# Reshaping a minibinder for a mosquito SOCS box protein

The target is a SOCS box domain-containing protein from mosquitoes (Culicidae), or possibly one domain of it: MVVQKMLLFYGADPNIRVVGDVATNAILRPPLAELLASNEHVTPQELHLLLRYGARVILKTQYRDPDGLLNCLSNLHHESAAFRIILDAAEEFDPCMIRRNQQLTDEQRDLLVERASVPRKLKSQIRAHYRRLFGRNLGEFVPPLFIPSELKSYLLYEHSL

The starting design is an 83-residue helical minibinder: DELLDALRALFDSDDPELARVFIEFADAQVALPMAARRLARSRRDGGSEEEIAALERAAAQADRKFGDVLEALRELIERRRRH

In silico complex, binder last:
């Protein structure tokens, strides 16, 4: 947590891919994908921190989109808070990739396809708009807005689930 | 009528007209502080009188647009309450 906060506080882009090259392999992943891939027990707080500072949730493989994290979900149970946070925050989908992905459980796949098939609610559209506009500066620009505090919490991924 | 309470109620709506107006409202809220930052930077960096005047007009326009969008949002909220 402290290291992640320091990176975001000093202006590190939360979408910068981590270079994990140890002589033979450089797998470039965004911090959110690396967090999901490397941890069996990702906490809601860790996810919300990265999301609050502009980490994007793109449900595609990295072959289609370098920021994709579709193949990083294998450690998340479909009823877990972490999986629900990913579903809620997802902004781009590839339904064909989701349906064909063999790493997903049937339950994960069904939920992802359902989420991809439903038009987003107003609050989700506004959150996606602000994330595209502000990126890592989301935490600076949202608090002074003239909107209810519950909406600010939703935009900053601080809302109670 | 508290505008904040009305915005809270509309935030869960799926109505496309509300989405468009709400996005315009949100963008208008940001335009003024961004314009103010540009103006302050130009003054600090010794911008020309013409540049500063243009930035002052842009800030005033952002302020007027915020007022217009806010009023349009209030009217939309009031109209939907009568349904």

The target's site includes a helical stretch bearing Leu122, Lys123, Ile126, His129, Tyr130 and Phe134. One loop supplies Pro119 and Lys121. Another presents the hydrophobic run Leu145, Phe146, Ile147 and Pro148, followed by Glu150 and Leu151 on a helix.

Every structure and every effect on binding here is computed, not measured.

## Step 1: Phe22Ala

Weaker binding is computed for Phe22Ala, in the binder's second helix. Neither version has a reliable placement on the target, so contacts cannot explain the difference. The starting design stays.

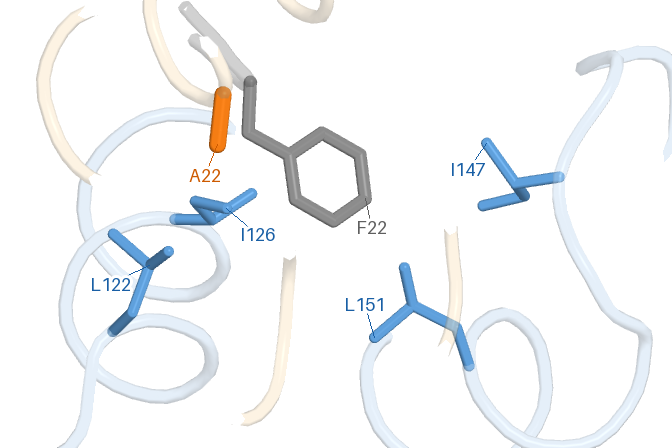
Phe22Ala, with the old side chain gray, the new one orange, and target residues Leu122, Ile126, Ile147 and Leu151 blue. Here and below, any dashes link polar atoms that lie close in one sampled model; a bond that most other predictions lack is treated as absent in the text.

## Step 2: Phe11Leu

Consider Phe11Leu, in a binder loop. Predicted affinity rises, making this the best design so far.

The binder now takes a definite position. Leu11 forms a backbone-to-backbone hydrogen bond with target Lys123 and rests against Lys123 and Leu151. Leucine may fit where the bulkier ring does not, letting the backbones meet.

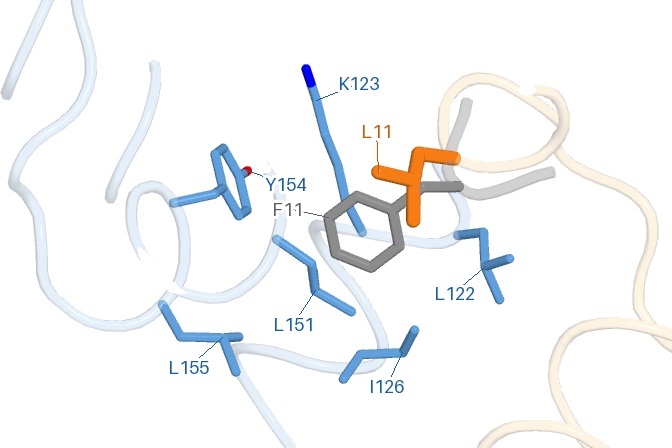
Phe11Leu among target residues including Lys123, Ile126 and Leu151.

## Step 3: Gln29Asn

In the Gln29Asn variant, modelled recognition of the target is far better, and the replacement is kept.

On helix 2, either amide lies against target Leu145 and Phe146 and hydrogen-bonds to the Phe146 backbone. Elsewhere, binder Phe25 gains contact with Phe146, while binder Phe22 leaves target Ile147 and Leu151. Being one carbon shorter, asparagine may draw the helix closer to the loop, though its own partners are unchanged.

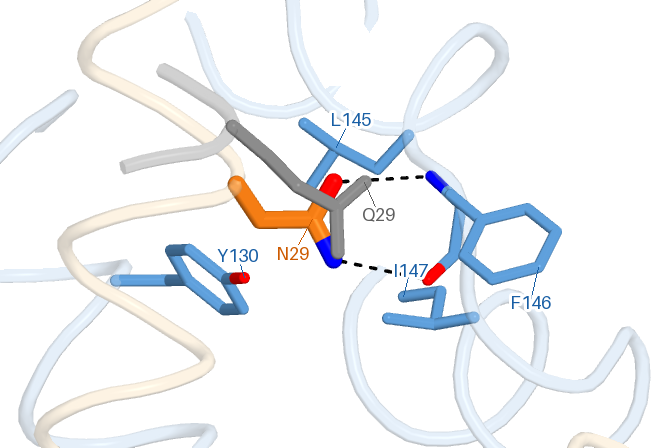
Gln29Asn beside target Tyr130, Leu145, Phe146 and Ile147.

## Step 4: Phe25Ala and Leu70Gln

The prediction for Phe25Ala with Leu70Gln: probably a far worse binder. Both are dropped.

Phe25 on helix 2 and Leu70 on helix 3 both press against target Phe146, and the variant has no dependable binding position. Stripping hydrophobic cover from that ring is a plausible cause, but the replacements cannot be judged separately.

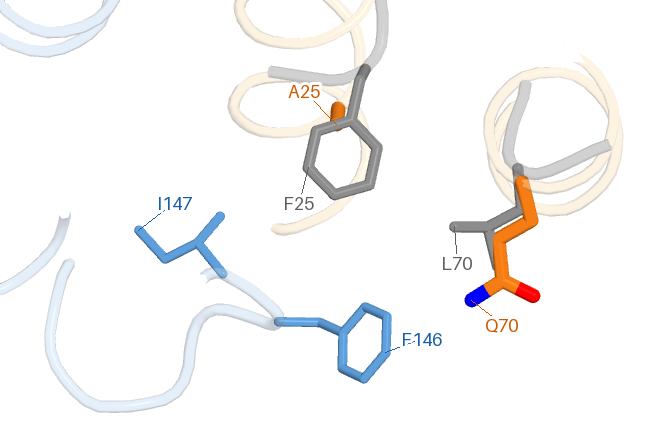
Phe25Ala and Leu70Gln, overlaid on the earlier design's pose, with target Phe146 and Ile147.

## Step 5: Ala26Asp

For Ala26Asp, computed binding is much weaker, so alanine stays.

Ala26, on helix 2, sits against target Tyr130 and hydrogen-bonds to it through its own backbone. With aspartate, the binder's placement becomes uncertain. Burying a charge in this largely hydrophobic spot is likely to be costly.

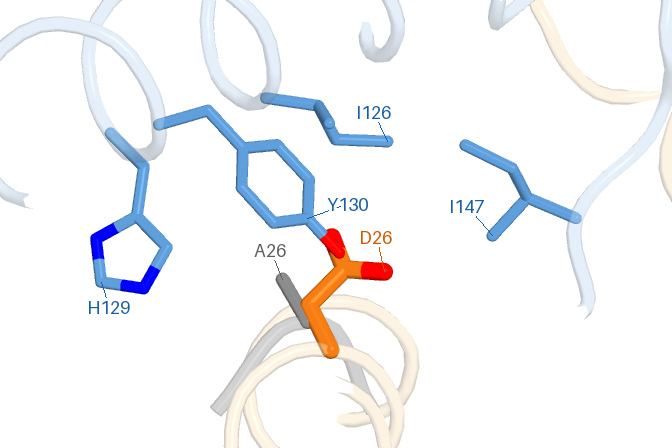
Ala26Asp with target Ile126, His129, Tyr130 and Ile147.

## Step 6: Asp1Trp and Leu18Trp

Take Asp1Trp with Leu18Trp. Against the best design so far, predicted affinity falls sharply, and neither is retained.

The binder's N-terminal Asp1 only grazes target Phe146, and Leu18 on helix 2 just brushes target Leu122. With the tryptophans, no clear complex emerges. Light contact need not mean room for a large ring, although either replacement could be responsible.

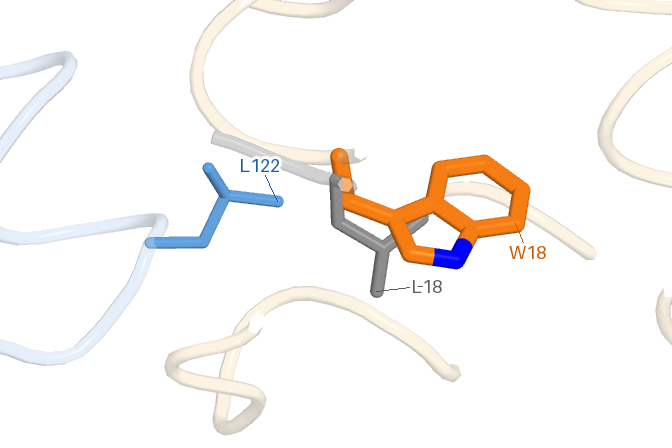
Leu18Trp next to target Leu122.

## Step 7: Ala26Ile and Arg37Met

With Ala26Ile and Arg37Met, modelled recognition is far poorer, and the pair is set aside.

Ile26 touches target Ile126 and Ile147 as well as Tyr130, but loses its backbone hydrogen bond to Tyr130, which bonds instead to the backbones of binder Ile23 and Asp27. Asp27 loses its hydrogen bond to target His129. Further along helix 2, Arg37 leans on target Phe141, whereas methionine finds no lasting partner. Isoleucine may shift the helix, the arginine may be missed, or both.

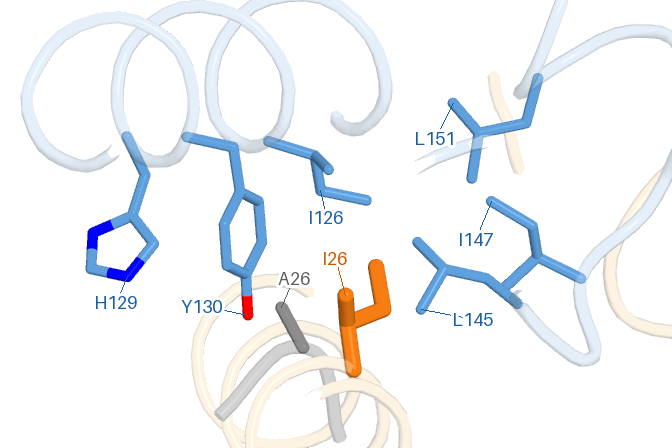
Ala26Ile among target residues including Ile126, His129, Tyr130 and Ile147.

## Step 8: Phe25Glu

Phe25Glu comes out as a far worse binder in the prediction and is discarded.

Phenylalanine lies against target Phe146; glutamate leaves the binder without a settled position. This single replacement suggests that a hydrophobic neighbour suits Phe146 much better than a charged one.

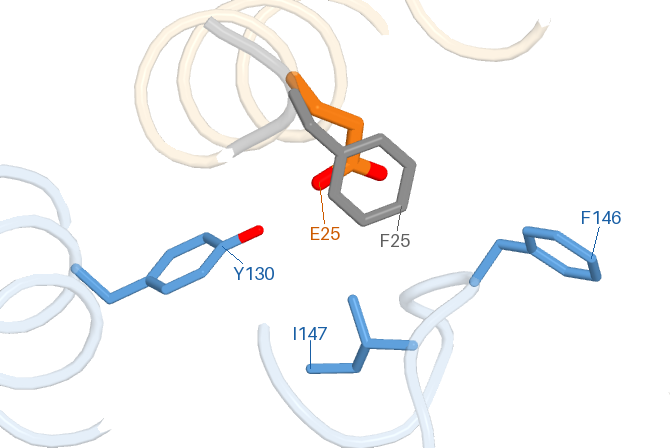
Phe25Glu with target Tyr130, Phe146 and Ile147.

## Step 9: Arg8Lys and Ala26Gln

Arg8Lys plus Ala26Gln gives much weaker computed binding, so the pair is not kept.

Arg8, on helix 1, touches target Pro148 and forms a salt bridge with Glu150, while Ala26 meets target Tyr130. The variant cannot be placed reliably. Since lysine preserves the charge and the other enlargements of position 26 also fare badly, glutamine is the likelier cause, though this step does not isolate it.

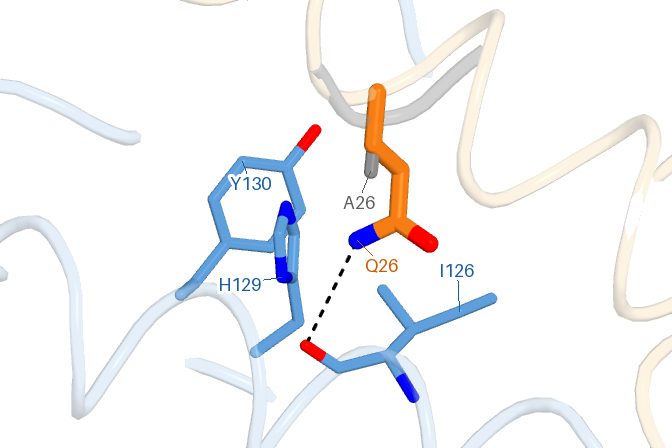
Ala26Gln with target Ile126, His129 and Tyr130.

## Step 10: Arg8Lys and Phe22Ala

Now consider Arg8Lys with Phe22Ala. Predicted affinity is raised, and both join the best design so far.

Lys8 keeps the salt bridge to target Glu150 but lets go of Pro148. Ala22 touches target Leu122 and Ile126, as phenylalanine does. Binder Leu11 and Ala26 gain contact with Ile126, and binder Val30 with target Leu145, while binder Asp12 and Phe25 lose their packing against Lys121 and Phe146, respectively.

A smaller residue 22 may let the helix settle differently. Yet Phe22Ala alone is unfavorable in step 1, so either its effect depends on the surrounding sequence or Lys8 supplies the gain.

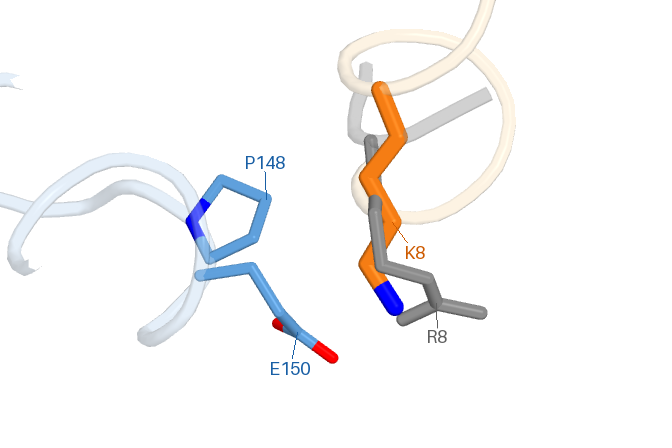
Arg8Lys beside target Pro148 and Glu150.

## Step 11: Leu11Ile and Asp14Gln

In the variant carrying Leu11Ile and Asp14Gln, predicted recognition is poorer, so the binder's loop stays as it is.

Ile11 adds a backbone hydrogen bond with target Leu122 but loses Ile126. Gln14 keeps aspartate's contact with target Pro119, hydrogen-bonds to its backbone and reaches Lys121. Binder Ala22 and Ala26 also leave Ile126. Extra hydrogen bonds are evidently no guarantee, and the contacts single out neither replacement.

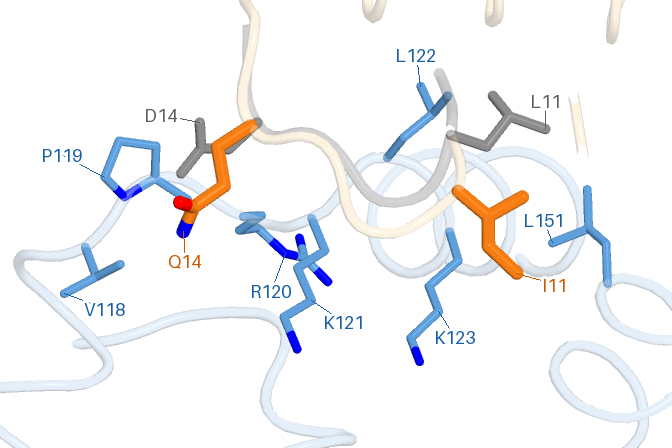
Leu11Ile and Asp14Gln with target residues including Pro119, Lys121, Leu122 and Lys123.

## Step 12: Asp14Val

The computed verdict on Asp14Val: probably a neutral change. Aspartate stays.

Both side chains touch target Pro119. Binder Asp12 gains a salt bridge with target Lys121, while target Ile126 trades binder Leu11, Ala22 and Ala26 for Ile23. Position 14 apparently does not need its charge.

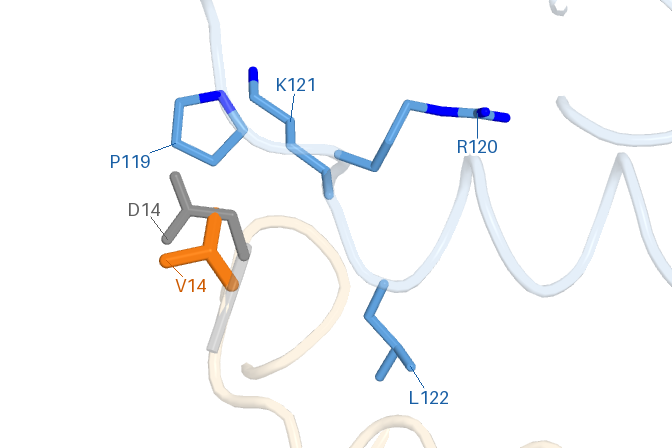
Asp14Val with target Pro119, Arg120, Lys121 and Leu122.

## Step 13: Asp12Tyr

Far weaker binding is computed for Asp12Tyr, which is dropped.

From the binder's loop, Asp12 forms a salt bridge with target Lys123. With tyrosine, the binder has no well-defined seat. The lost charge pairing is a likely reason, perhaps compounded by the ring's bulk.

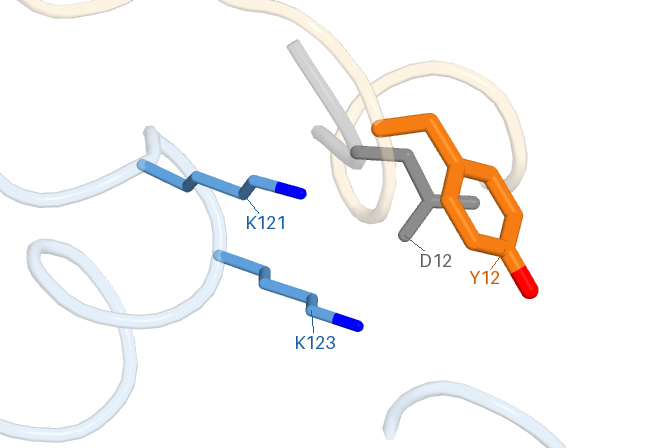
Asp12Tyr near target Lys121 and Lys123.

## Step 14: Asp27Phe

Next comes Asp27Phe. Expected affinity drops far below that of the best design so far, so Asp27 remains.

This helix 2 aspartate rests on target His129 and hydrogen-bonds to it. Phenylalanine's side chain cannot make that bond, which may be why the variant finds no convincing arrangement on the target.

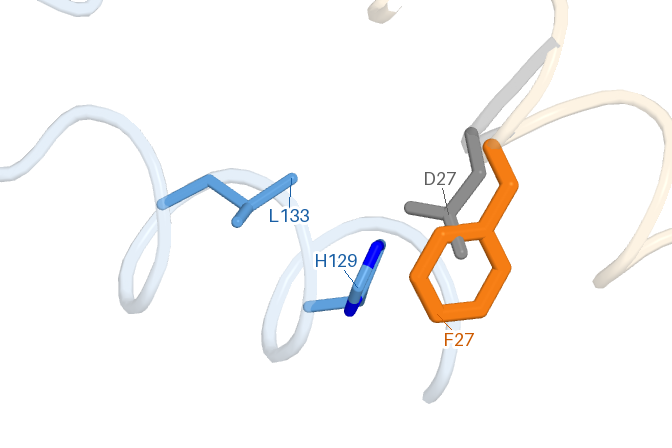
Asp27Phe with target His129 and Leu133.

## Step 15: Leu18Ala

In the Leu18Ala variant, modelled recognition is much poorer, and leucine is retained.

Leu18 only skims target Leu122, yet with alanine the binding position becomes unclear. So slight a contact does not explain the loss; leucine might also support the binder's own fold.

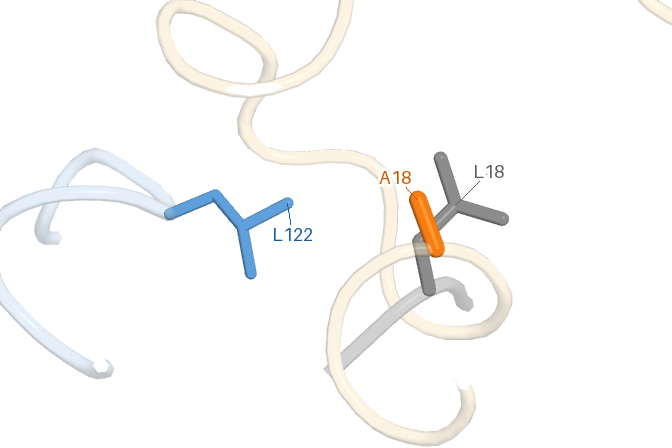
Leu18Ala beside target Leu122.

## Step 16: Arg37Ala

Arg37Ala is predicted to make a worse binder and is not adopted.

In the best design so far, Arg37 lies along target Glu140 and Phe141, forming a salt bridge with Glu140 and a hydrogen bond to its backbone. Alanine makes no persistent contact. Binder Val30, Met34 and Leu70 also lose target Leu145, Phe134 and Phe146, respectively, suggesting that arginine steadies this end of the interface.

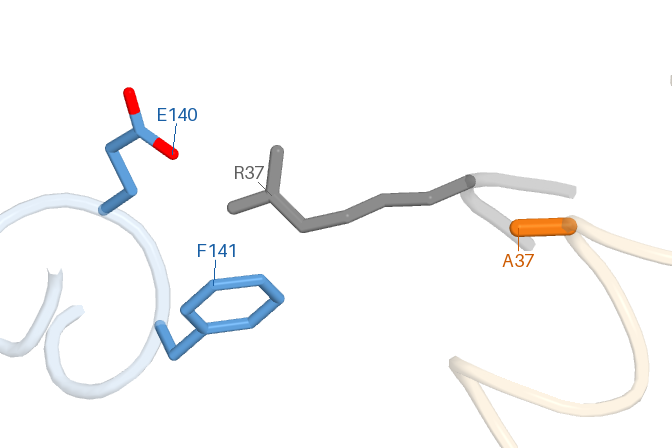
Arg37Ala with target Glu140 and Phe141.

## Step 17: Asp14Thr

Tighter binding is computed for Asp14Thr, and it is kept.

Threonine touches target Pro119, as aspartate does. Binder Asp12 gains a salt bridge with target Lys121 and binder Phe25 returns to Phe146, while binder Leu11, Ala22 and Ala26 leave Ile126. The neutral valine variant shares most of these shifts, so contacts do not fully explain the gain. Threonine's hydroxyl may suit the loop better.

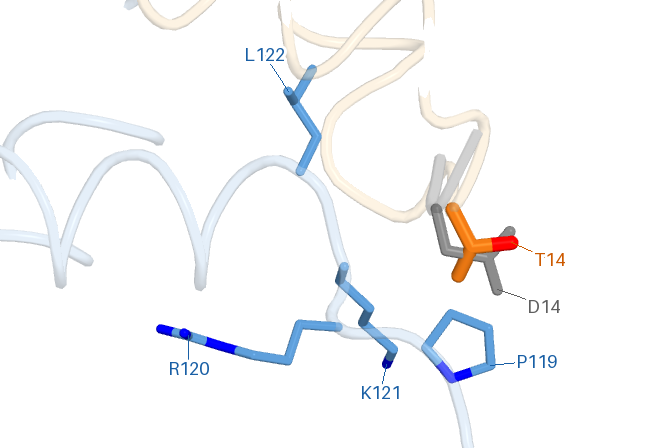
Asp14Thr with target Pro119, Arg120, Lys121 and Leu122.

## The resulting design

The overall best carries Arg8Lys, Phe11Leu, Asp14Thr, Phe22Ala and Gln29Asn. It has a confidently modelled interface and far better predicted binding than the start.

Its sequence is: DELLDALKALLDSTDPELARVAIEFADANVALPMAARRLARSRRDGGSEEEIAALERAAAQADRKFGDVLEALRELIERRRRH

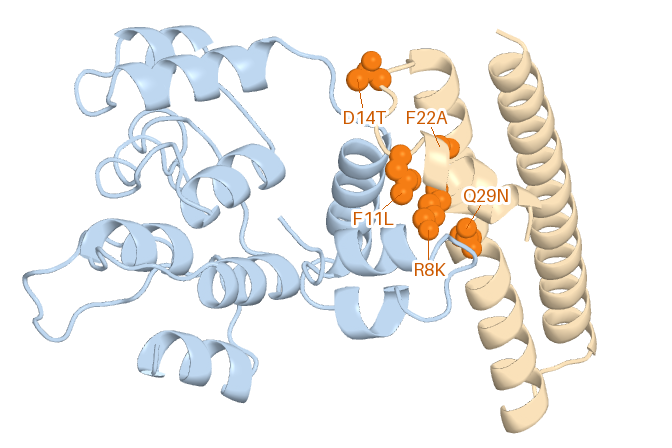
The whole final complex, with the target pale blue, the binder pale orange and side chains that differ from the start as orange spheres.

## What this target wants

The predictions favor hydrophobic cover for the target's Phe146 and Pro148 loop, supplied by binder Leu4, Leu7, Phe25, Phe66 and Leu70. Of these, only Phe25 is tested alone. Alongside them, the short amide of Asn29 bonds to the target backbone and is strongly preferred to glutamine.

In the binder's loop, they favor leucine at 11, with its backbone paired to the target's, aspartate at 12 facing target Lys121 and Lys123, and threonine at 14. On helix 1, Lys8 offers a positive charge near target Glu150.

Along helix 2, they favor leucine at 18, a small alanine at 26 against target Tyr130, a hydrogen-bonding aspartate at 27 for His129, and arginine at 37, although its contacts do not appear in the final interface. Lys8 and Ala22 are supported only as a pair.

The predictions argue against negative charge at 25 or 26, larger residues at 26, aromatic rings in place of Asp12 or Asp27, and trimming Leu18 or Arg37 to alanine.